# Reshaping a helical minibinder against pyridoxamine 5'-phosphate oxidase

The surface covered by this binder is mostly β-strand, with a few adjoining loop residues, and it mixes hydrophobic side chains and threonines with charged groups. It belongs to a pyridoxamine 5'-phosphate oxidase from Actinomycetota. The binder is a 64-residue miniprotein that lays two helices against it.

Target sequence: MEIDEARMEVLSEQECLKLLGSVAVGRVVYTVRALPAVQPVNFVVDSGGVVFRTGEGTKFALAVRGAIVAFEADEFDLENRTGWDVTVTGHAREIHDPQEVARLRRVLRPWAPGVKEHFIRIAPEIVTGRRLVRPAVEAPAEER

Starting binder sequence: DLEEFLRELRELIRKADRLARRELAEHAGEGGEEEKEERRRSVYSILSFVIMKYIAFFLFYINN

The two are predicted to dock like this:
Amino acid sequence: MEIDEARMEVLSEQECLKLLGSVAVGRVVYTVRALPAVQPVNFVVDSGGVVFRTGEGTKFALAVRGAIVAFEADEFDLENRTGWDVTVTGHAREIHDPQEVARLRRVLRPWAPGVKEHFIRIAPEIVTGRRLVRPAVEAPAEER
Amino acid sequence: DLEEFLRELRELIRKADRLARRELAEHAGEGGEEEKEERRRSVYSILSFVIMKYIAFFLFYINN
């Protein structure tokens, strides 16, 4: 039987935010009439929070403004069976400062087509993350 | 590590409780009773998801 020394590490907030900066797509978990919904978004980490874009007046845009939402991103290596996931939970609020919007427009470019002129930041009020790690080389476990 | 897990779980629950109480207090004077109840349900739906996800990952690993 193979020796499995996989370990789950609990990540600090700082580690979580750094990992989020390494991927471009995550998922916003929100509610519509108290029922769960999930929307994939392009995002960036900015000022410690998660920023994504929405269109004008969409169901998603209306549901998240001023609401508590969760955001999740992950990355897994299927060959090595390692990876991480991070969840950021907090208020989703629109960014109105024209200087911030102009800057964020340059760095956050949505993959999907459509006009997405509203910038939403999720405040990092609760940040949790886990990392699955494995040693590159290990001694046989039966010696123990 | 069970001790570390329990410490992190207690911290998560404390943060979730604080966030929920702040949200409900900030909006205590807004909307009618149905709107307040829907807000309460939505907040706890999101927070329950976060907490359950954290617990499920731990239980999965300790069982192999």

All structures and binding outcomes here come from computation, not measurement. Each mutant is made from, and compared with, the best design so far, called the template.

## R22→K and Y61→V

Binder R22, in helix 1, forms a salt bridge with target E125, while Y61, in helix 2, rests on target M8 and L132. With both replaced, predicted affinity is essentially unchanged. K22 only grazes E125, V61 keeps M8, and binder Y54 gains a hydrogen bond to target R130. Neither original side chain seems essential at this stage.

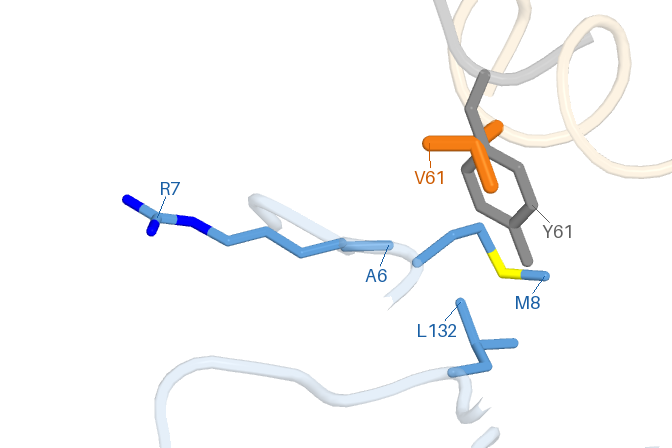
Y61→V near target M8 and L132, with the old side chain gray, the new one orange and target residues blue. These views use one predicted model apiece and draw its polar contacts as dashes; some don't hold up in repeat predictions, and the text doesn't count them.

## R41→Q and F58→W

In helix 2, R41 brushes target A34, and F58 has no lasting contact with the target. The pair is predicted to be tolerated, without benefit. Q41 still brushes A34 and W58 just reaches target R130, so the larger ring finds little to hold. The starting design remains the template.

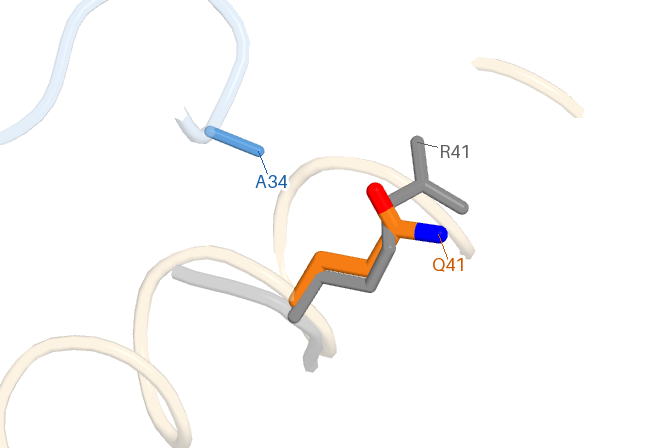
R41→Q beside target A34.

## L12→S

L12, in helix 1, makes only glancing contact with target I126 and T128. The serine mutant is predicted to bind worse and cannot be placed reliably on the target. Such light contacts hardly explain this. Leucine may instead support the binder's own fold, since serine is smaller, polar and less suited to helices.

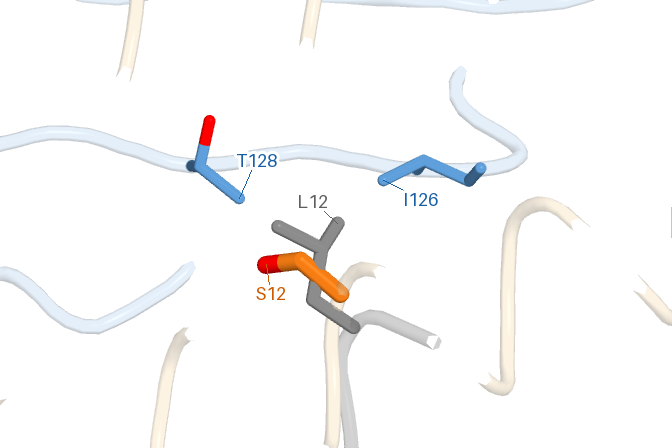
L12→S near target I126 and T128.

## E23→I and E38→I

E23, in helix 1, lies against target I68 and hydrogen-bonds to H91; E38, in helix 2, leans on target R33. The calculation has no clear preference between mutant and template. I23 trades the hydrogen bond for packing on H91, I38 stays on R33, and binder L47 now meets I68. Added nonpolar contact may offset the lost bond.

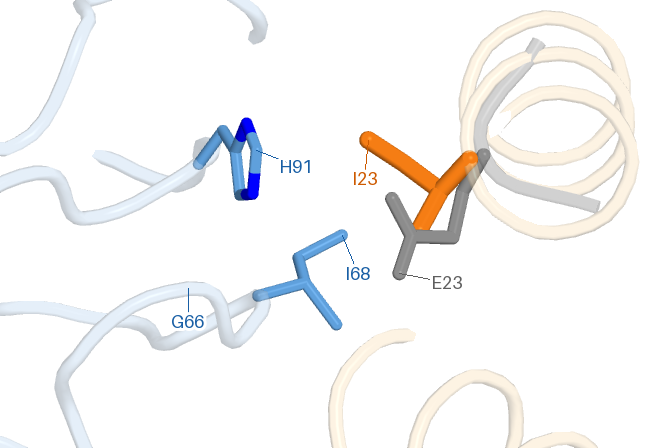
E23→I with target G66, I68 and H91.

## A16→M and L19→Q

Both positions are in helix 1, where A16 skims target I126 and L19 nestles among target I68, E125 and I126. This mutant is disfavored by the calculation, which finds no dependable binding pose. A polar glutamine may suit the isoleucines poorly, or methionine may crowd the site; the two effects cannot be separated.

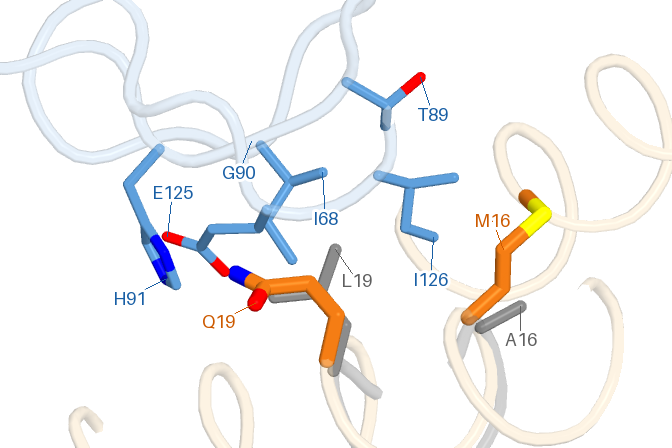
L19→Q and A16→M, overlaid on the earlier design's pose, near target I68, E125 and I126.

## F5→H

F5, near the start of helix 1, makes no persistent target contact. With histidine here, predicted affinity is higher, and the mutant becomes the template. H5 packs against target M8 and hydrogen-bonds to its backbone, while binder Y61 picks up target R7. The likely advantage is a ring that can both pack and hydrogen-bond, which phenylalanine's cannot.

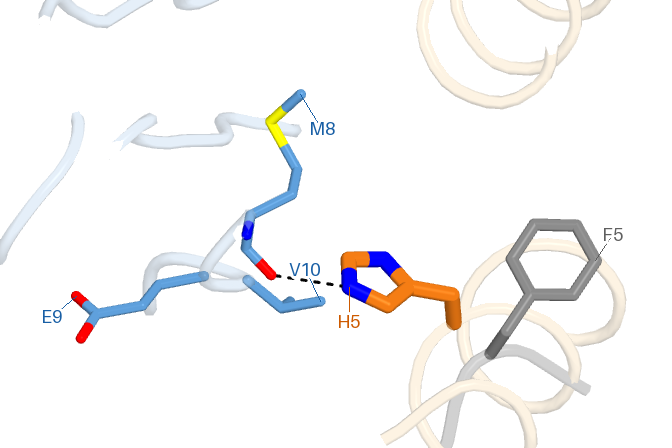
F5→H beside target M8, E9 and V10.

## H5→Y and F57→Y

H5 holds target M8 through its backbone and through packing, and F57, in helix 2, lies on target R130. The double tyrosine mutant is predicted to bind worse. Y57 keeps R130 and adds a hydrogen bond to target D85, but Y5 loses touch with the target, and binder Y54's backbone bond to R130 disappears. Losing the histidine's contacts is a plausible cause, though Y57 may contribute.

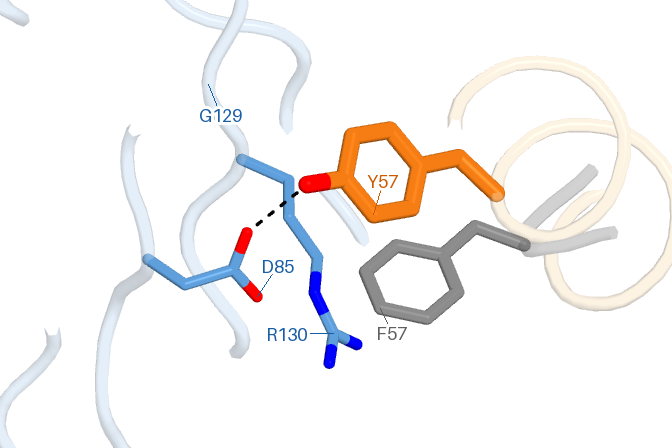
F57→Y near target D85 and R130, with the old binder overlaid on the new pose.

## K53→R

K53, in helix 2, makes a salt bridge with target D85, hydrogen-bonds to T87 and touches E72, with the like charge of target R130 nearby. Arginine is predicted to be tolerated but no better, so lysine stays. R53 keeps the D85 and T87 interactions and also forms a salt bridge with E72. Either positive side chain appears to satisfy this acidic spot.

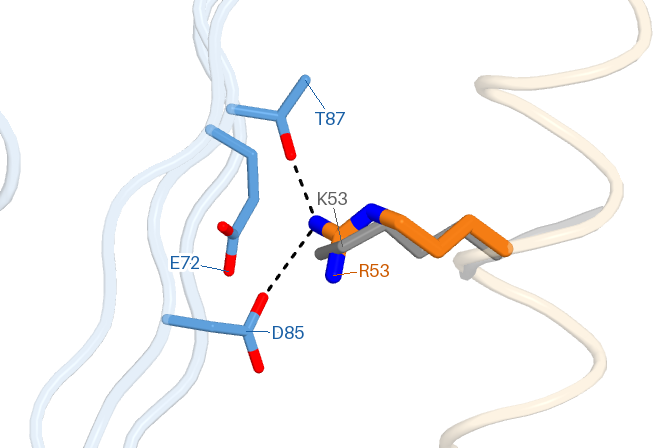
K53→R among target E72, D85 and T87.

## E23→D and F58→Y

E23 contacts target I68 and hydrogen-bonds to H91, while F58 now lightly touches target R130. The calculation strongly favors this mutant, and both replacements enter the template. D23 and Y58 have the same partners as their predecessors. Elsewhere, binder R39 gains a hydrogen bond to the backbone of target G66, and binder F57 reaches target F76. The binder may be seated better overall, but the local contacts do not explain so large a gain or show which replacement supplies it.

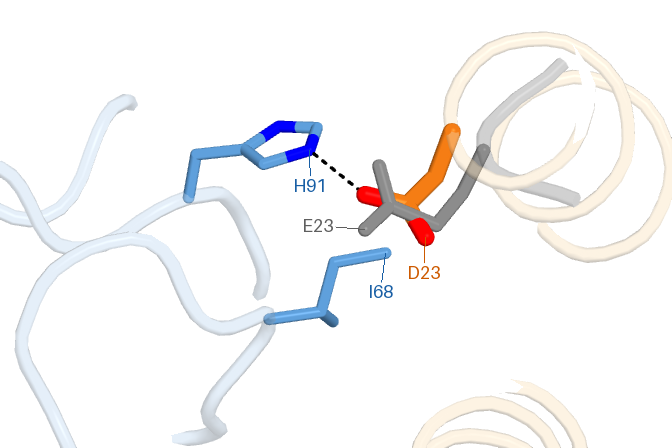
E23→D beside target I68 and H91.

## E8→D and E38→M

E8, in helix 1, sits against target V10, and E38 against target R33. Predicted affinity stays about level, and neither replacement is kept. D8 retains V10 and M38 extends to target A34, while binder H5 loses its bond to the backbone of target M8. Position 38 seems undemanding, having accepted both isoleucine and methionine.

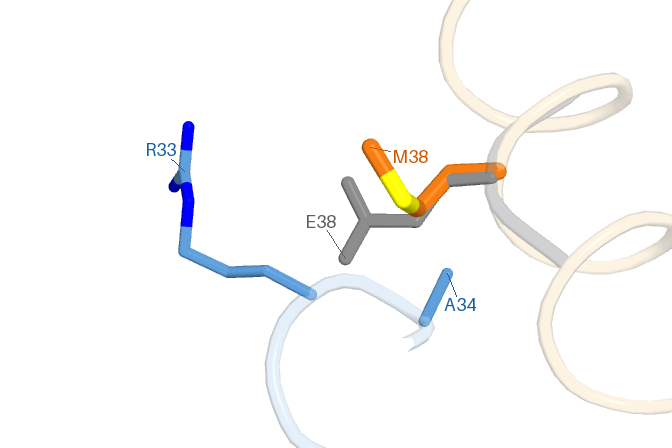
E38→M next to target R33 and A34.

## E8→N and F57→M

E8 rests on target V10, and F57 spans target M8, F76 and R130. Together these replacements are predicted to be advantageous, and they are carried forward. N8 scarcely reaches V10, and M57 lies against target D85. Binder H5 leaves M8 to hydrogen-bond with R130, while binder Y54 gains a bond to R130 and packing on target T128. A flexible methionine may let these neighbors gather around the arginine, although removing the charge at position 8 could also matter.

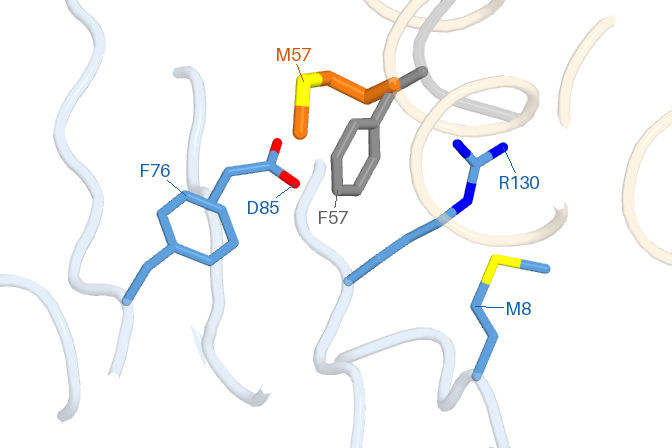
F57→M with target M8, F76, D85 and R130.

## D23→N and Y61→L

D23 touches target I68 and bonds to H91. Y61 is now deeply engaged: it packs against target M8, F76, D85, R130 and L132, and hydrogen-bonds to the D85 side chain and the backbones of D85 and R130. Predicted affinity is much lower for this mutant. N23 keeps its partners and adds a bond to the backbone of target G66, but L61 retains only M8, and binder H5 and Y54 each lose a bond to R130. Removing the tyrosine is the likelier cause, though the lost charge may contribute. Valine was tolerated at 61 earlier, when that position did far less.

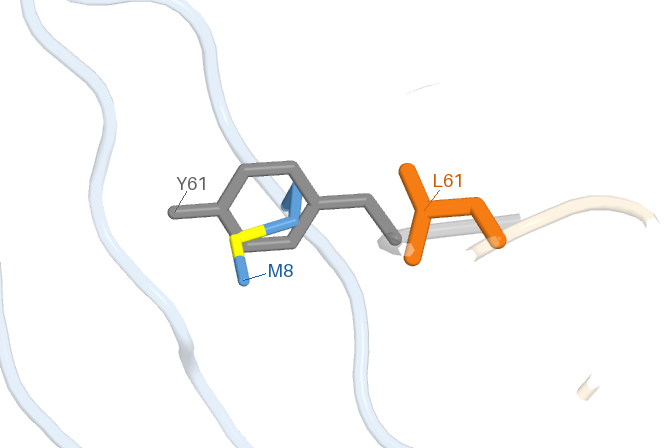
Y61→L near target M8, with the old binder overlaid on the new pose.

## V43→I and Y58→F

In helix 2, V43 contacts target I68, and Y58 now lies against target M8 and R130. The mutant is disfavored by the calculation. I43 stays on I68, but F58 only skims R130. Binder H5 returns from R130 to M8, and binder Y54 loses its T128 contact and a bond to R130. The disturbance centers near position 58, which suggests the missing hydroxyl is responsible.

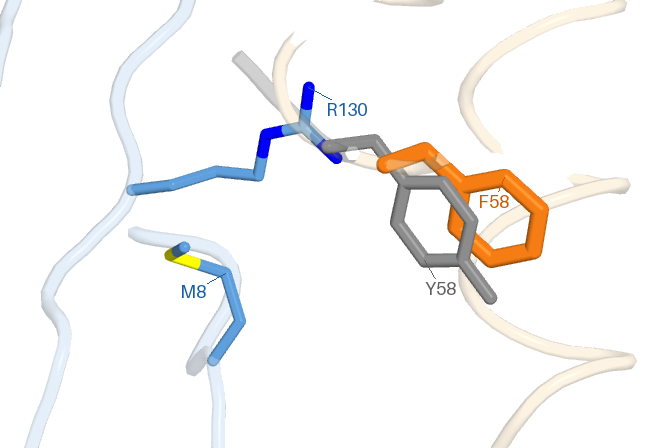
Y58→F beside target M8 and R130.

## Y54→W and Y61→L

Y54, in helix 2, packs on target T128 and R130 and bonds to R130 through both side chain and backbone. Y61 has its broad set of contacts around target D85 and R130. Replacing both is predicted to be damaging. W54 keeps the packing and backbone bond and reaches target V10, but loses the side-chain bond. L61 touches only target A6, R7 and M8. Nonpolar contact apparently does not make up for the tyrosines' hydrogen bonds.

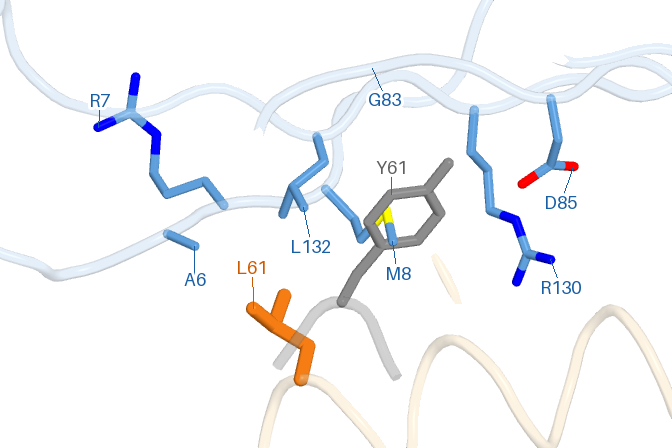
Y61→L with target A6, R7, M8, D85, R130 and L132.

## Y58→F

Here the only change is removal of the hydroxyl from Y58, which rests on target M8 and R130. The mutant is predicted to bind far worse. F58 has no stable target contact, binder H5 and Y54 each lose a bond to R130, and Y54 leaves target T128. This isolates the hydroxyl as important in this template. It has no modelled hydrogen bond to the target, so it may act by positioning the ring and its neighbors. Why the penalty was smaller alongside V43→I is unclear.

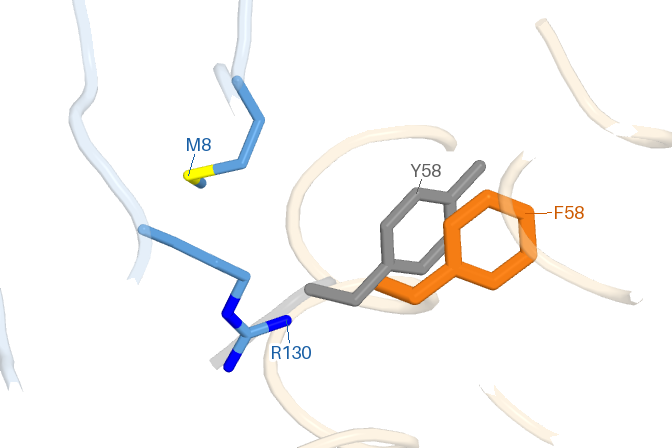
Y58→F shown with target M8 and R130.

## R41→A and I62→V

R41 and I62, both in helix 2, lightly touch target A34 and M8, respectively. Shortening them makes no appreciable difference to predicted affinity, and the template stands. A41 and V62 keep the same faint contacts, as expected for positions at the rim of an interface.

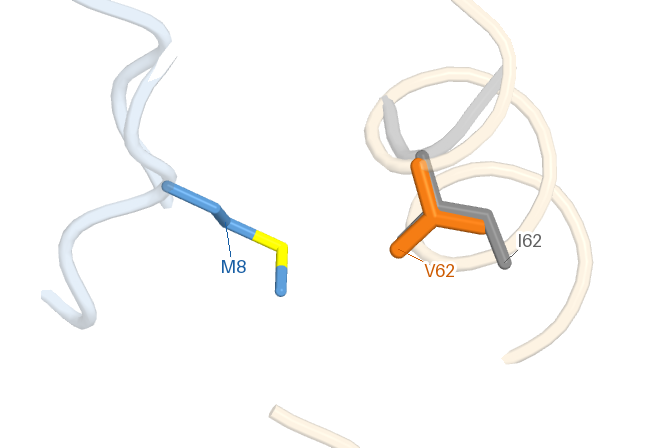
I62→V near target M8.

## H5→N and F49→Y

H5 hydrogen-bonds to target R130, and F49, in helix 2, covers target V29. Predicted affinity is lower with this pair. N5 preserves the bond, and Y49 keeps V29 while adding target A70, so the contacts offer no clear explanation. The histidine ring may matter, or a hydroxyl may be costly beside these nonpolar residues.

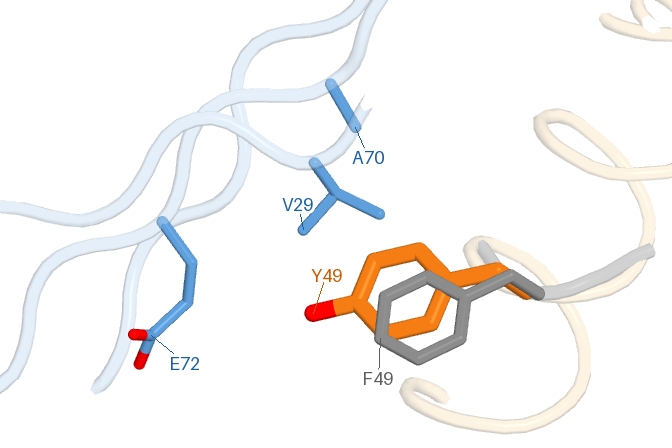
F49→Y beside target V29, A70 and E72.

## Y54→F and N63→D

Y54 lies on target T128 and R130 and hydrogen-bonds to the arginine, whereas N63, at the end of helix 2, has no regular target partner. This mutant is predicted to be severely damaging. F54 loses its hold on the target and D63 gains none. Binder H5, M57 and Y61 also lose contact with target R130, D85 and F76, respectively. The missing hydroxyl is the probable cause, but the added negative charge is not tested alone.

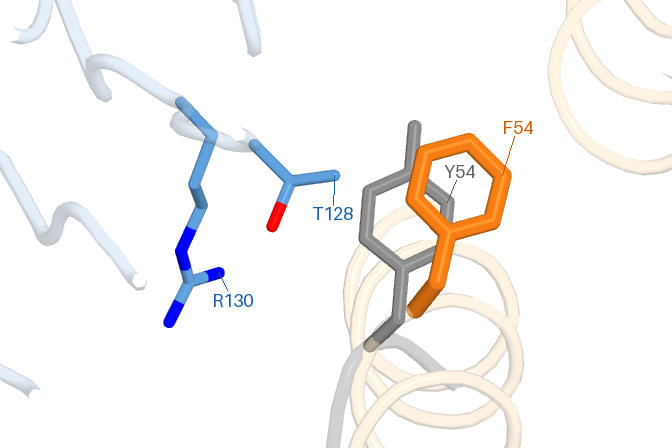
Y54→F near target T128 and R130.

## What the target asks of a binder

The best design carries F5→H, E8→N, E23→D, F57→M and F58→Y. It is predicted to bind far better than the starting design, with a confidently modelled interface.

Final binder sequence: DLEEHLRNLRELIRKADRLARRDLAEHAGEGGEEEKEERRRSVYSILSFVIMKYIAMYLFYINN

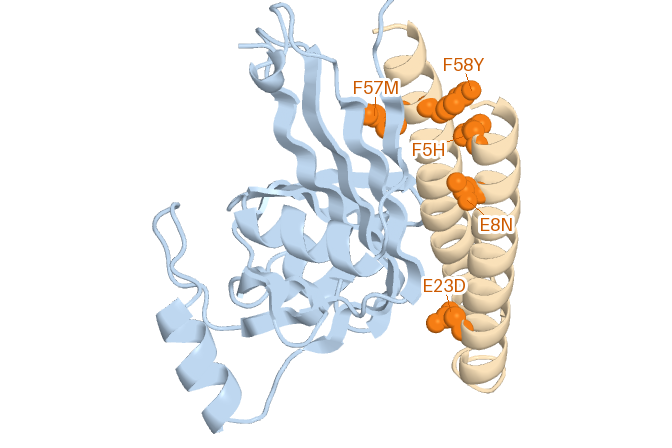
The final complex, with the target pale blue, the binder pale orange and side chains that differ from the start as orange spheres.

Above all, the predictions favor polar aromatic side chains around target R130: tyrosines at binder positions 54, 58 and 61, with histidine at 5. Methionine at 57 and asparagine at 8 are favored as a pair. Nearby, binder position 53 suits lysine or arginine, facing target D85 and T87.

The rest of the modelled interface is largely hydrophobic. Binder L19, V43 and I46 meet target I68, binder F49 covers target V29, and binder V50 rests on target T89, although I46 and V50 are never varied. Binder D23 adds a hydrogen bond to target H91. Binder positions 22, 38, 41 and 62 accept the replacements tried, with no predicted gain.

The predictions argue against stripping the hydroxyls from Y54 or Y58, replacing a fully engaged Y61 with leucine, or putting serine at 12. Glutamine at 19 combined with methionine at 16 is also disfavored. They favor preserving the whole cluster around target R130, where one missing hydroxyl can loosen several neighboring contacts.